A leucine-rich chain end with an acidic residue in its midst poses a mixed chemical problem: a binder has to bury nonpolar side chains without stranding a carboxylate. The DUF1292 domain-containing protein from Brevibacillus presented such a site to an antibody Fv, flanked by a hydrophobic strand, helices and acidic loops. All structures and binding effects described here were predicted by computation, and none was measured at the bench.

Target sequence: MKFYELHDPYYALIKAPDKNEAIKVYTEHVADDDGTLHEEIREVDRDYALVSFSKGSTEDNEKVPIKEILDDFTKDGSAVLLISRELL

Starting Fv: VH: DVQLQESGPGLVKPSQSLSLTCTVTGYSPTSYYYYNWIRQFPGNKLEWMGYIDTYGGKGYNPSLKSRISITRDTSKNQFFLQLNSVTTEDTATYYCAIANPKRYYWGQGTLVTVSA VL: DIVLTQSPTIMSVSPGEKVTLTCSASSSVSTSDLYWYQQKPGSSPKVWIYSTSNLASGVPARFSGSGSGTSYSLTISSMEAEDAASYFCLQTTQLPLTFGGGTKLELK

Co-folded model of the target and the binder:
């Protein structure tokens, strides 16, 4: 599995096997493709992705256990790991 | 189509706990969402109570943080509100809502009356 | 907490008139984080405008949103009967999320 970031129109960190699947996941769950996503998507290192995910998953009042963070990070299949904070 | 439905007791006595369930249907469980509880008081004032996200991250309104708990059951597509030590001032319509940048959904709301 | 103030509490408008609803914030709100909700009696609030100026699906083109910093507005270019509702602004720049007190828009 590889890890990808997109920043525009909304931030997302995506786990996917390749760039094309990452764009598919982004357009399904985050935002439509305005024709620029292939040029804007960036692969990031696994260590960077894990640290970023762990920080996003532990914000506010209660910390998520490290085991749950690792279980979610290593889970099979493509996923949105972080998303822009559009809470409501 | 995504639908949210609140369920729970409509009447709660003071000093007891209010417990509500939001059942979500019609969406992929692999999607990322923020799962919120919001209430609307008599007189129409809206108050955000808190959220839980897909990965268990939480945030609560500080006005409620000693009394509130929001949890999820991912296997049943449900999330829950518990509000402890209620008073008549907690009488409101309670809404569940889920959101991400692409999607925003609210339930129909359920009235909870706190009365002796 | 960011306090959102909406004035007036009630506004009566004749059909076809231009309507401007305002939302003032006690401190700066990012334009990506300012929302407008419409609520009709007996129904839940509905996202009407997101990120200051983007219309939610199904919202008529006569609606628009604008603003930045501490001053935001929702405009209806020509009032229709179906636009009569309560309108709330919401900020998501910081926790806790806060709503304005609402403006009830009535048809004259």
């Amino acid at each position: 599995m590889k890890f990808y970031e997109l920043h525009d129109p909304y931030y997302a960190l995506i786990k996917a096997p390749d760039k094309n699947e990452a764009i598919k996941v982004y357009t399904e769950h985050v935002a439509d493709d305005d024709g620029t996503l292939h040029e804007e998507i960036r692969e990031v290192d696994r260590d960077y992705a894990l640290v970023s995910f762990s920080k996003g998953s532990t914000e506010d009042n209660e910390k998520v256990p490290i085991k749950e963070i690792l279980d979610d990070f290593t889970k099979d299949g493509s996923a949105v790991l972080l998303i822009s904070r559009e809470l409501l | 189509d995504v639908q949210l439905q609140e369920s729970g007791p409509g009447l709660v006595k003071p000093s007891q706990s209010l417990s509500l369930t939001c059942t979500v249907t019609g969406y992929s469980p692999t999607s990322y969402y923020y799962y919120n509880w919001i209430r609307q008081f008599p007189g129409n004032k809206l108050e955000w109570m808190g959220y839980i996200d897909t990965y268990g991250g939480k945030g609560y309104n500080p006005s409620l943080k000693s009394r509130i708990s929001i949890t999820r059951d991912t296997s049943k597509n449900q999330f829950f509100l518990q509000l402890n030590s209620v008073t008549t001032e907690d009488t409101a319509t309670y809404y569940c809502a889920i959101a991400n940048p692409k999607r925003y959904y609210w339930g129909q709301g359920t009235l909870v009356t706190v009365s002796a | 907490d960011i306090v959102l103030t909406q004035s007036p509490t009630i506004m009566s408008v004749s059909p076809g008139e231009k309507v401007t609803l305002t939302c003032s914030a006690s401190s700066s709100v990012s334009t990506s984080d300012l929302y407008w909700y419409q609520q009709k009696p007996g129904s839940s609030p509905k996202v009407w405008i997101y990120s200051t100026s983007n219309l939610a699906s199904g919202v008529p083109a006569r609606f628009s949103g604008s603003g930045s910093g501490t001053s935001y507005s929702l405009t209806i270019s020509s009032m229709e009967a179906e636009d009569a509702a309560s309108y709330f602004c919401l900020q998501t720049t910081q926790l806790p999320l806060t709503f304005g007190g609402g403006t009830k828009l009535e048809l004259k």

Numbering runs sequentially along each chain. Antibody residues carry VH or VL, and residues without a prefix belong to the target. At the start, the target's terminal L87 and L88 lay between VH and VL, while CDR-H1 and CDR-H2 covered the strand from V80 to I83. Each mutant was built on the best design so far, the incumbent, and compared with it.

The first mutant was VH R103L + VL Y35H + VL L90F, and predicted affinity fell sharply. VH R103 in CDR-H3 had only grazed E28, but VL Y35 in CDR-L1 had hydrogen-bonded to E86, and VL L90 in CDR-L3 had rested against L88. The mutant could not be placed reliably. A shorter histidine may have missed the carboxylate, or phenylalanine may have crowded L88, but the effects could not be separated.

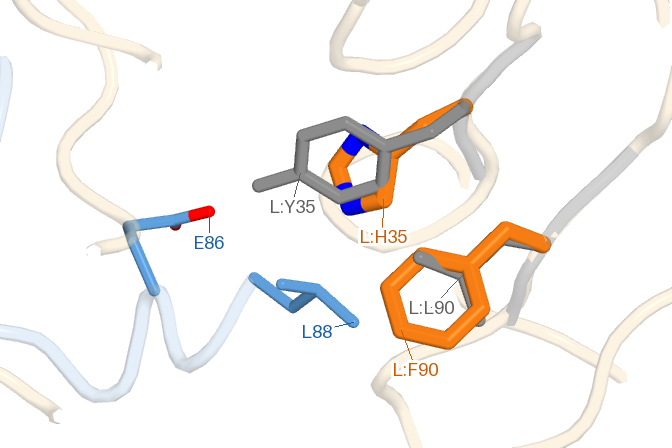
VL Y35H + VL L90F overlaid on the incumbent's pose near E86 and L88, with old side chains gray, new ones orange and target residues blue. These views use one predicted model apiece and draw its polar contacts as dashes; some don't hold up in repeat predictions, and the text doesn't count them.

With VH Y32I, predicted affinity fell. This CDR-H1 tyrosine had lain across V80, L81 and I83, whereas isoleucine kept no stable contact. New contacts from CDR-H3 to V30 and A31 did not make up for it. Hydrophobicity alone seemed insufficient, and the strand probably needed the ring's reach and broad face.

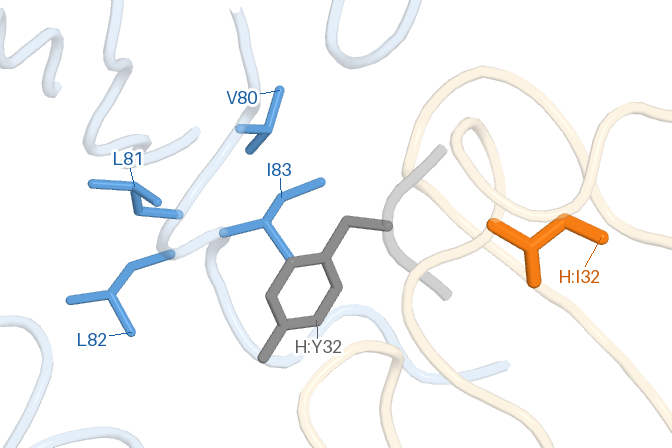
VH Y32I beside target residues V80 to I83.

VH Y34E brought a large fall in predicted affinity. The tyrosine, also in CDR-H1, had touched I83, R85, E86 and L87, and its replacement left no dependable binding mode. Glutamate removed an aromatic surface and probably brought negative charge close to E86.

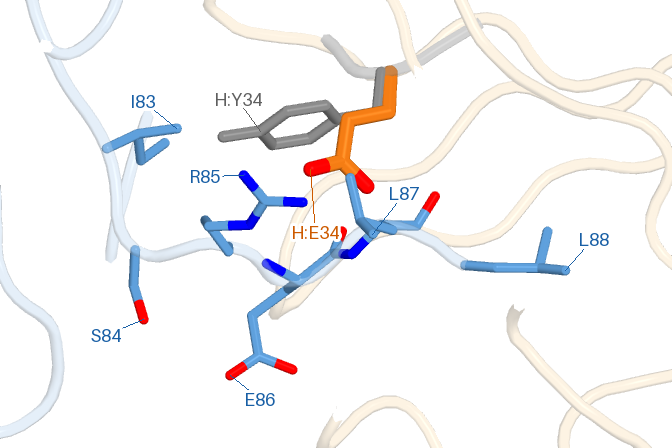
VH Y34E overlaid on the incumbent's pose, with target residues I83 to L88.

Predicted affinity also fell steeply for VH Y34S. Serine kept a hydroxyl and added no charge, yet the complex was again poorly defined. Loss of the ring spanning I83 to L87 was the simplest explanation for both substitutions.

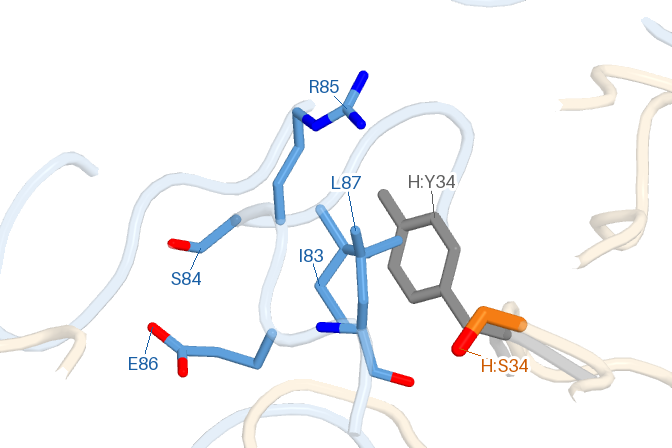
VH Y34S overlaid on the incumbent's pose, with target residues I83 to L87.

Next came VH Y32P + VH Y55N + VL T92M, with a large drop in predicted affinity. VH Y55 in CDR-H2 had contacted F53, D72, V80 and L81 and hydrogen-bonded to the V80 backbone, while VL T92 in CDR-L3 had only brushed L88. No trustworthy pose emerged. Removing both VH tyrosines from the strand was a plausible cause, though no single mutation could be blamed.

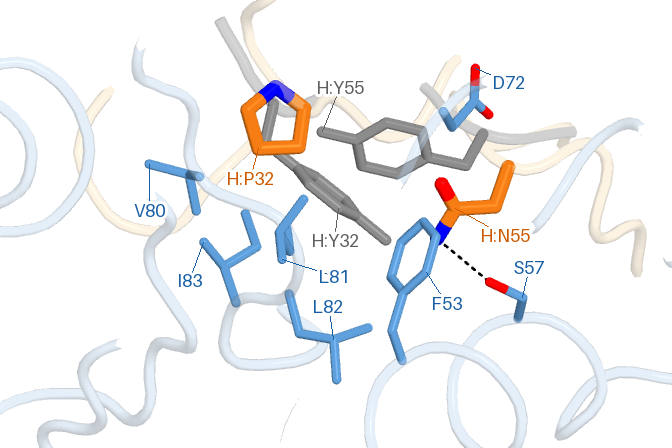
VH Y55N + VH Y32P near target F53, D72 and V80 to I83.

For VH S31T + VH Y32D + VH Y55E, predicted affinity fell heavily. VH S31 in CDR-H1 had hydrogen-bonded to H29, and whether threonine could do so was unclear because the mutant's placement was uncertain. Carboxylates are costly to bury, so they probably suited the nonpolar strand poorly, particularly with D72 nearby.

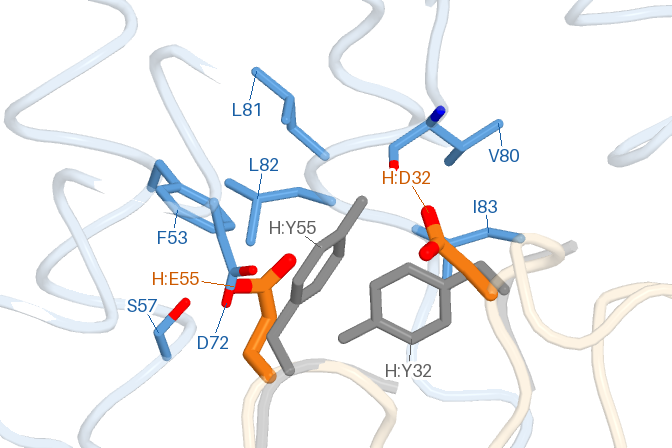
VH Y55E + VH Y32D overlaid on the incumbent's pose near target F53, D72, V80 and L81.

VH G56M lowered predicted affinity. The CDR-H2 glycine had made only glancing contact with V64, and methionine found no lasting partner. Elsewhere, VL Y37 gained a hydrogen bond to the L88 backbone and VL L95 reached R85. The contacts did not explain the loss, though the loop may have needed glycine's backbone freedom.

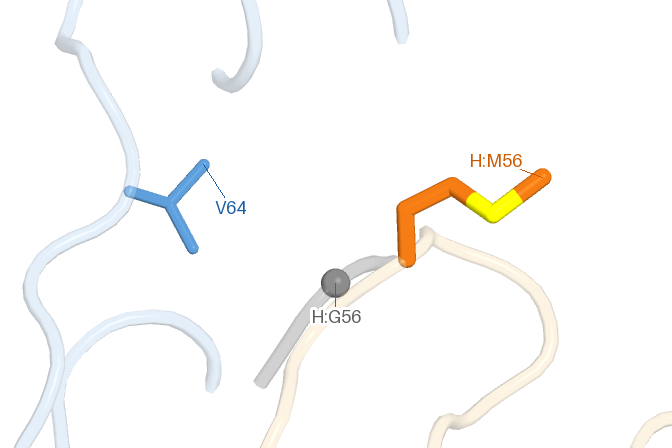
VH G56M beside target V64.

The combination VH Y51W + VH Y55K + VH K102V sent predicted affinity far down. VH Y51 in CDR-H2 had hydrogen-bonded to D60 and touched L87. VH K102 in CDR-H3 had lain along H29 and V30, with a hydrogen bond to the T27 backbone and a salt bridge to D32. Valine can supply neither bond, and the VH Y55 ring was gone too. With no credible pose, these losses could not be ranked.

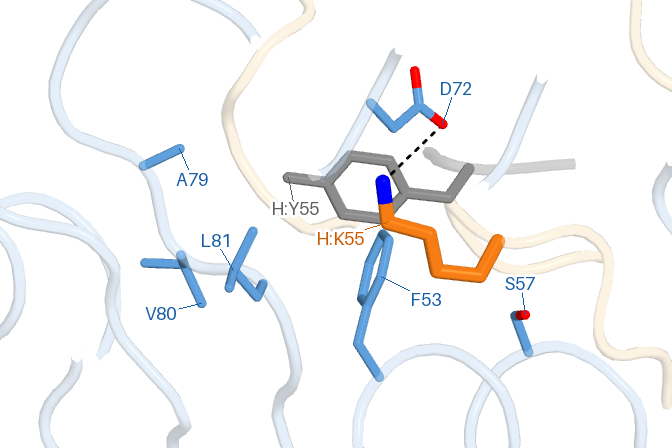
VH Y55K near target F53, D72, V80 and L81.

On its own, VL L90W caused a steep fall in predicted affinity. Leucine had formed part of the pocket around L88, and tryptophan gave no well-defined complex. As with the earlier phenylalanine, a ring may have taken space that the target's leucine needed.

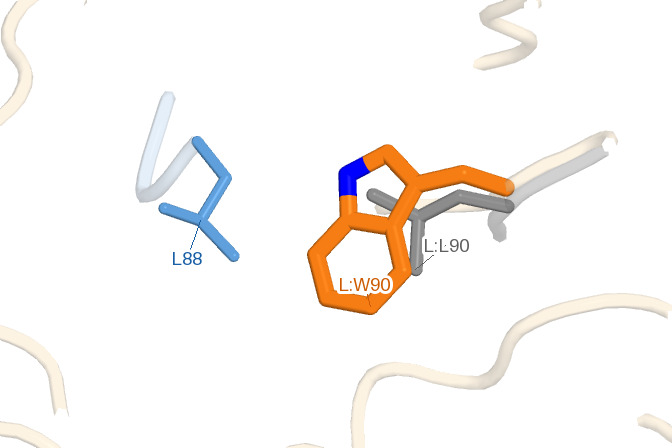
VL L90W beside target L88.

Predicted affinity dropped sharply with VH K58Y + VH N100D + VH P101L. VH K58 in CDR-H2 had touched E62. In CDR-H3, VH N100 had skimmed H29, I83 and E86, and VH P101 had nestled against Y10, I83 and E86. The mutant's pose was unreliable. A less favorable charge against this acidic surface, or a reshaped loop, could have been responsible.

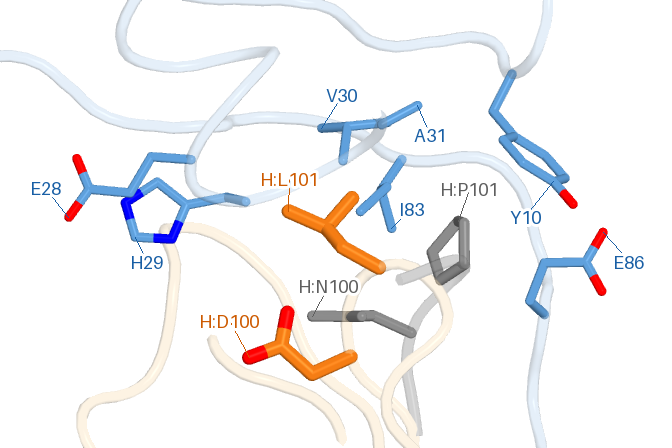
VH P101L + VH N100D overlaid on the incumbent's pose near target Y10, H29, I83 and E86.

The single mutation VH P101N made predicted affinity fall a long way. Asparagine nevertheless kept proline's contacts with Y10, I83 and E86, reached V30 and hydrogen-bonded to S84. The contacts therefore did not account for the result. Burying an amide here may have cost more than its hydrogen bond returned.

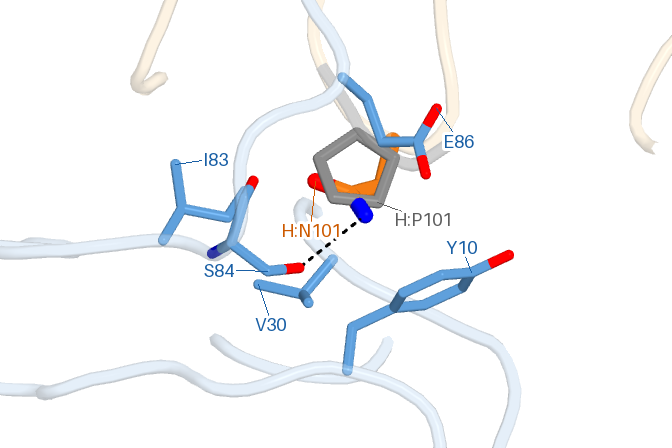
VH P101N among target Y10, V30, I83, S84 and E86.

VH K58L gave a fall in predicted affinity. The lysine's contact with E62 was replaced by contact with N61 and a backbone hydrogen bond to T58. Despite gains elsewhere at V30, L87 and L88, VH Y51 lost its hydrogen bond to D60. Leucine may have been a poor neighbor for this acidic loop.

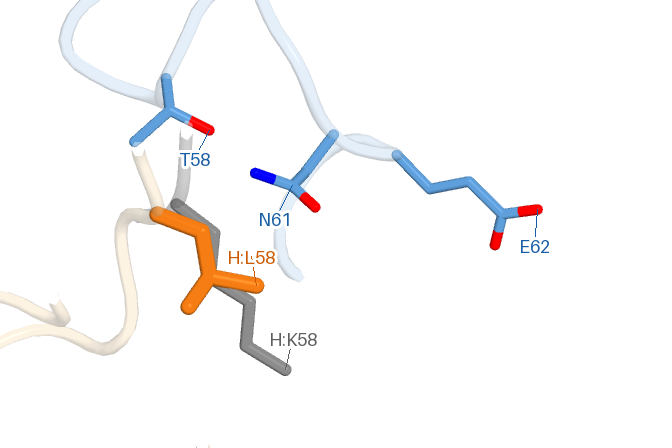
VH K58L near target T58, N61 and E62.

With VH S31A, predicted affinity rose, and the mutant became the incumbent. Alanine traded serine's hydrogen bond to H29 for simple contact with that residue. Meanwhile VH T30 gained a backbone-to-backbone hydrogen bond with V80, and VH Y32 reached L82. The methyl group may have let CDR-H1 settle more closely along the strand.

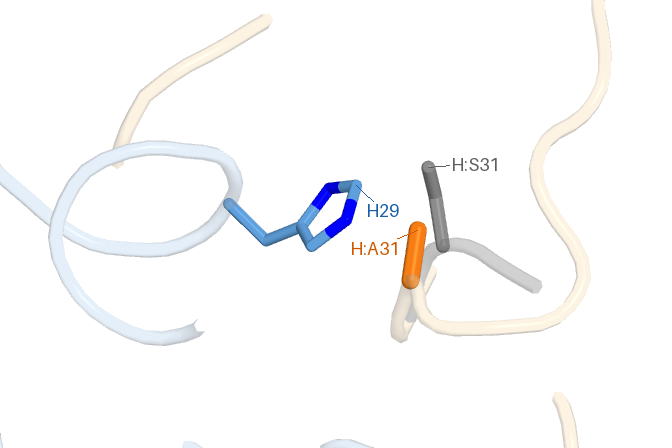
VH S31A beside target H29.

VH Y104R raised predicted affinity and was carried forward. The CDR-H3 tyrosine had simply rested against L88. Arginine kept that contact, hydrogen-bonded to the L88 backbone and formed a salt bridge with E86, while VL F99 also closed on L88. A long aliphatic stem with a cationic tip appeared to suit the mixed character of the chain end.

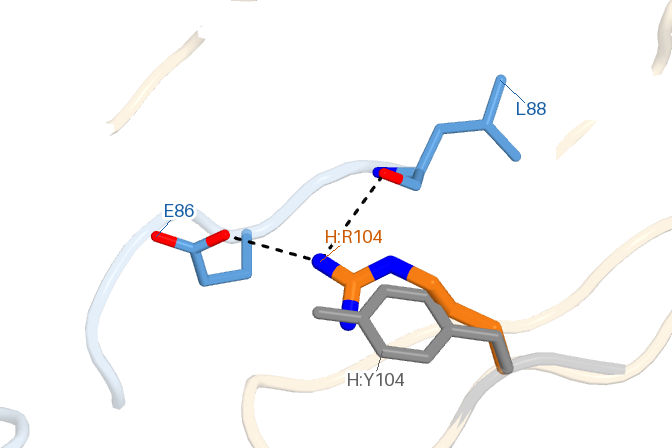
VH Y104R with target E86 and L88.

Predicted affinity fell markedly for VH N100Y. In the incumbent, the asparagine hydrogen-bonded to the H29 backbone, whereas the mutant had no convincing placement. Tyrosine probably forfeited that bond and was too bulky for the space beside H29 and I83.

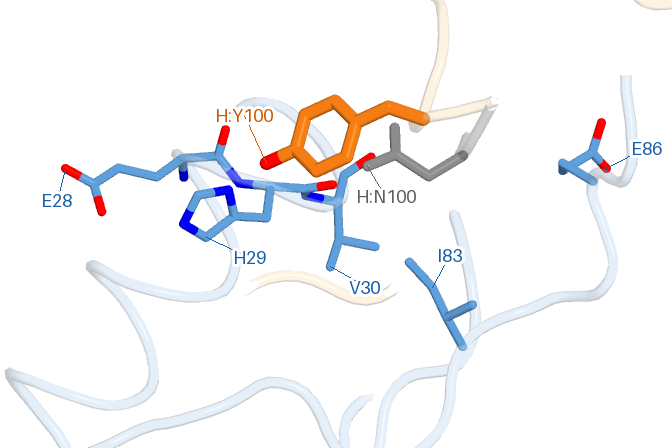
VH N100Y overlaid on the incumbent's pose near target H29, I83 and E86.

For VH Y34F + VL S51R + VL Q94E, predicted affinity rose, making this the new incumbent. Phenylalanine preserved the contacts with I83, R85, E86 and L87, suggesting that the hydroxyl was dispensable. In CDR-L2, VL S51 had scarcely reached Y10, but arginine lay against it and formed a salt bridge with E86. VL position 94 in CDR-L3 made no persistent contact before or after. VH T30 also exchanged a hydrogen bond to H29 for contact with V25 and H29. The salt bridge was an attractive explanation, but it was not tested alone.

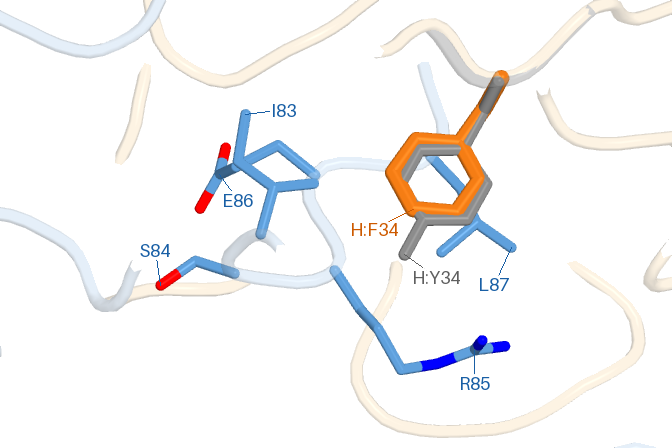
VH Y34F beside target residues I83 to L87.

VH K58T + VH P101S + VH R104K left predicted affinity essentially unchanged, and the incumbent stayed. Lysine reproduced arginine's interactions with E86 and L88. Serine lost proline's contact with I83 but kept Y10 and E86 and hydrogen-bonded to the V30 backbone. Threonine only grazed D60 and E62, and VH K102 gained contact with E28. Small polar residues thus seemed tolerable at VH positions 58 and 101, although gains and losses may have cancelled.

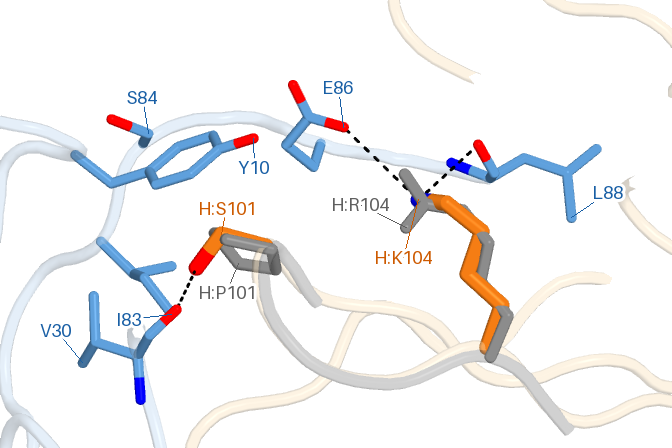
VH P101S + VH R104K near target Y10, V30, I83, E86 and L88.

Under the reversions VH A31S + VH F34Y + VL R51S, predicted affinity fell. VH S31 still touched H29 and VH Y34 kept the ring's contacts, but VL S51 lost both Y10 and the salt bridge to E86. VH T30 returned to hydrogen-bonding with H29 and left V25. This supported the three incumbent residues as a group without apportioning credit.

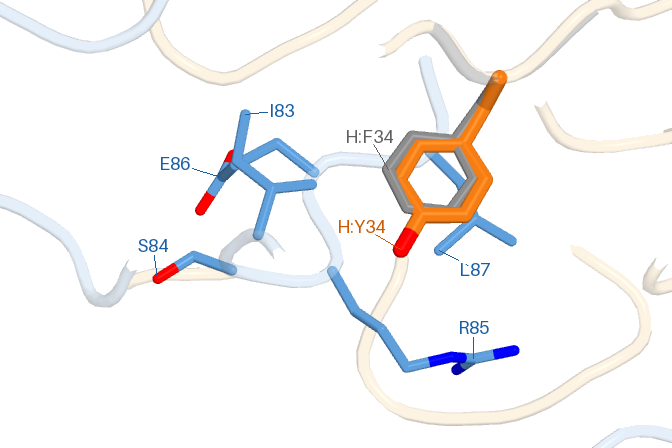
VH F34Y beside target residues I83 to L87.

The best design overall carried VH S31A + VH Y34F + VH Y104R + VL S51R + VL Q94E. Its predicted affinity stood far above that of the starting Fv, and its interface was modelled with confidence.

Final Fv: VH: DVQLQESGPGLVKPSQSLSLTCTVTGYSPTAYYFYNWIRQFPGNKLEWMGYIDTYGGKGYNPSLKSRISITRDTSKNQFFLQLNSVTTEDTATYYCAIANPKRRYWGQGTLVTVSA VL: DIVLTQSPTIMSVSPGEKVTLTCSASSSVSTSDLYWYQQKPGSSPKVWIYRTSNLASGVPARFSGSGSGTSYSLTISSMEAEDAASYFCLQTTELPLTFGGGTKLELK

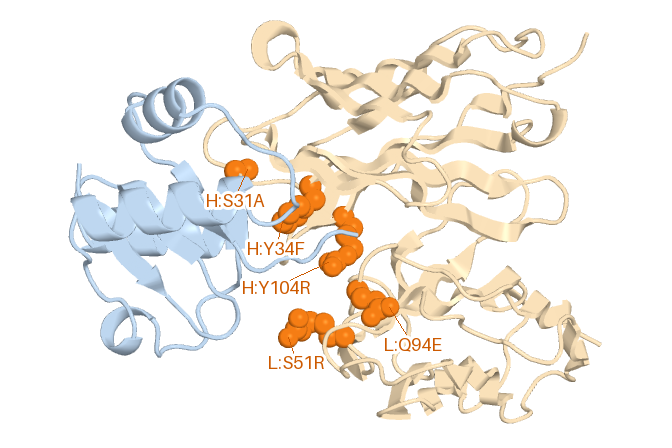
The whole final complex, with the target pale blue, the Fv pale orange and side chains that differ from the start as orange spheres.

The predictions favored a snug pocket for L87 and L88, lined by VH I38, VH A99, VH W106, VL L90, VL L97 and VL F99, with VH N36 bonding to the L87 backbone. Beside it, they favored cations near E86: arginine at VH 104, where lysine appeared workable, and probably arginine at VL 51, alongside the hydrogen bond from VL Y35. Along V80 to L87 they favored aromatic rings at VH 32 and VH 34 and, on evidence from combined mutations only, at VH 55. Near H29 they preferred alanine at VH 31 and asparagine at VH 100, with VH K102 reaching D32.

The changes to avoid, by the same predictions, were replacing those rings with small or acidic residues, adding bulk at VL 90, VH 56 or VH 100, and placing leucine at VH 58 or asparagine at VH 101. Extra contacts alone did not guarantee a higher predicted affinity. The favored designs kept the nonpolar surfaces covered while pairing the target's exposed backbone and charge.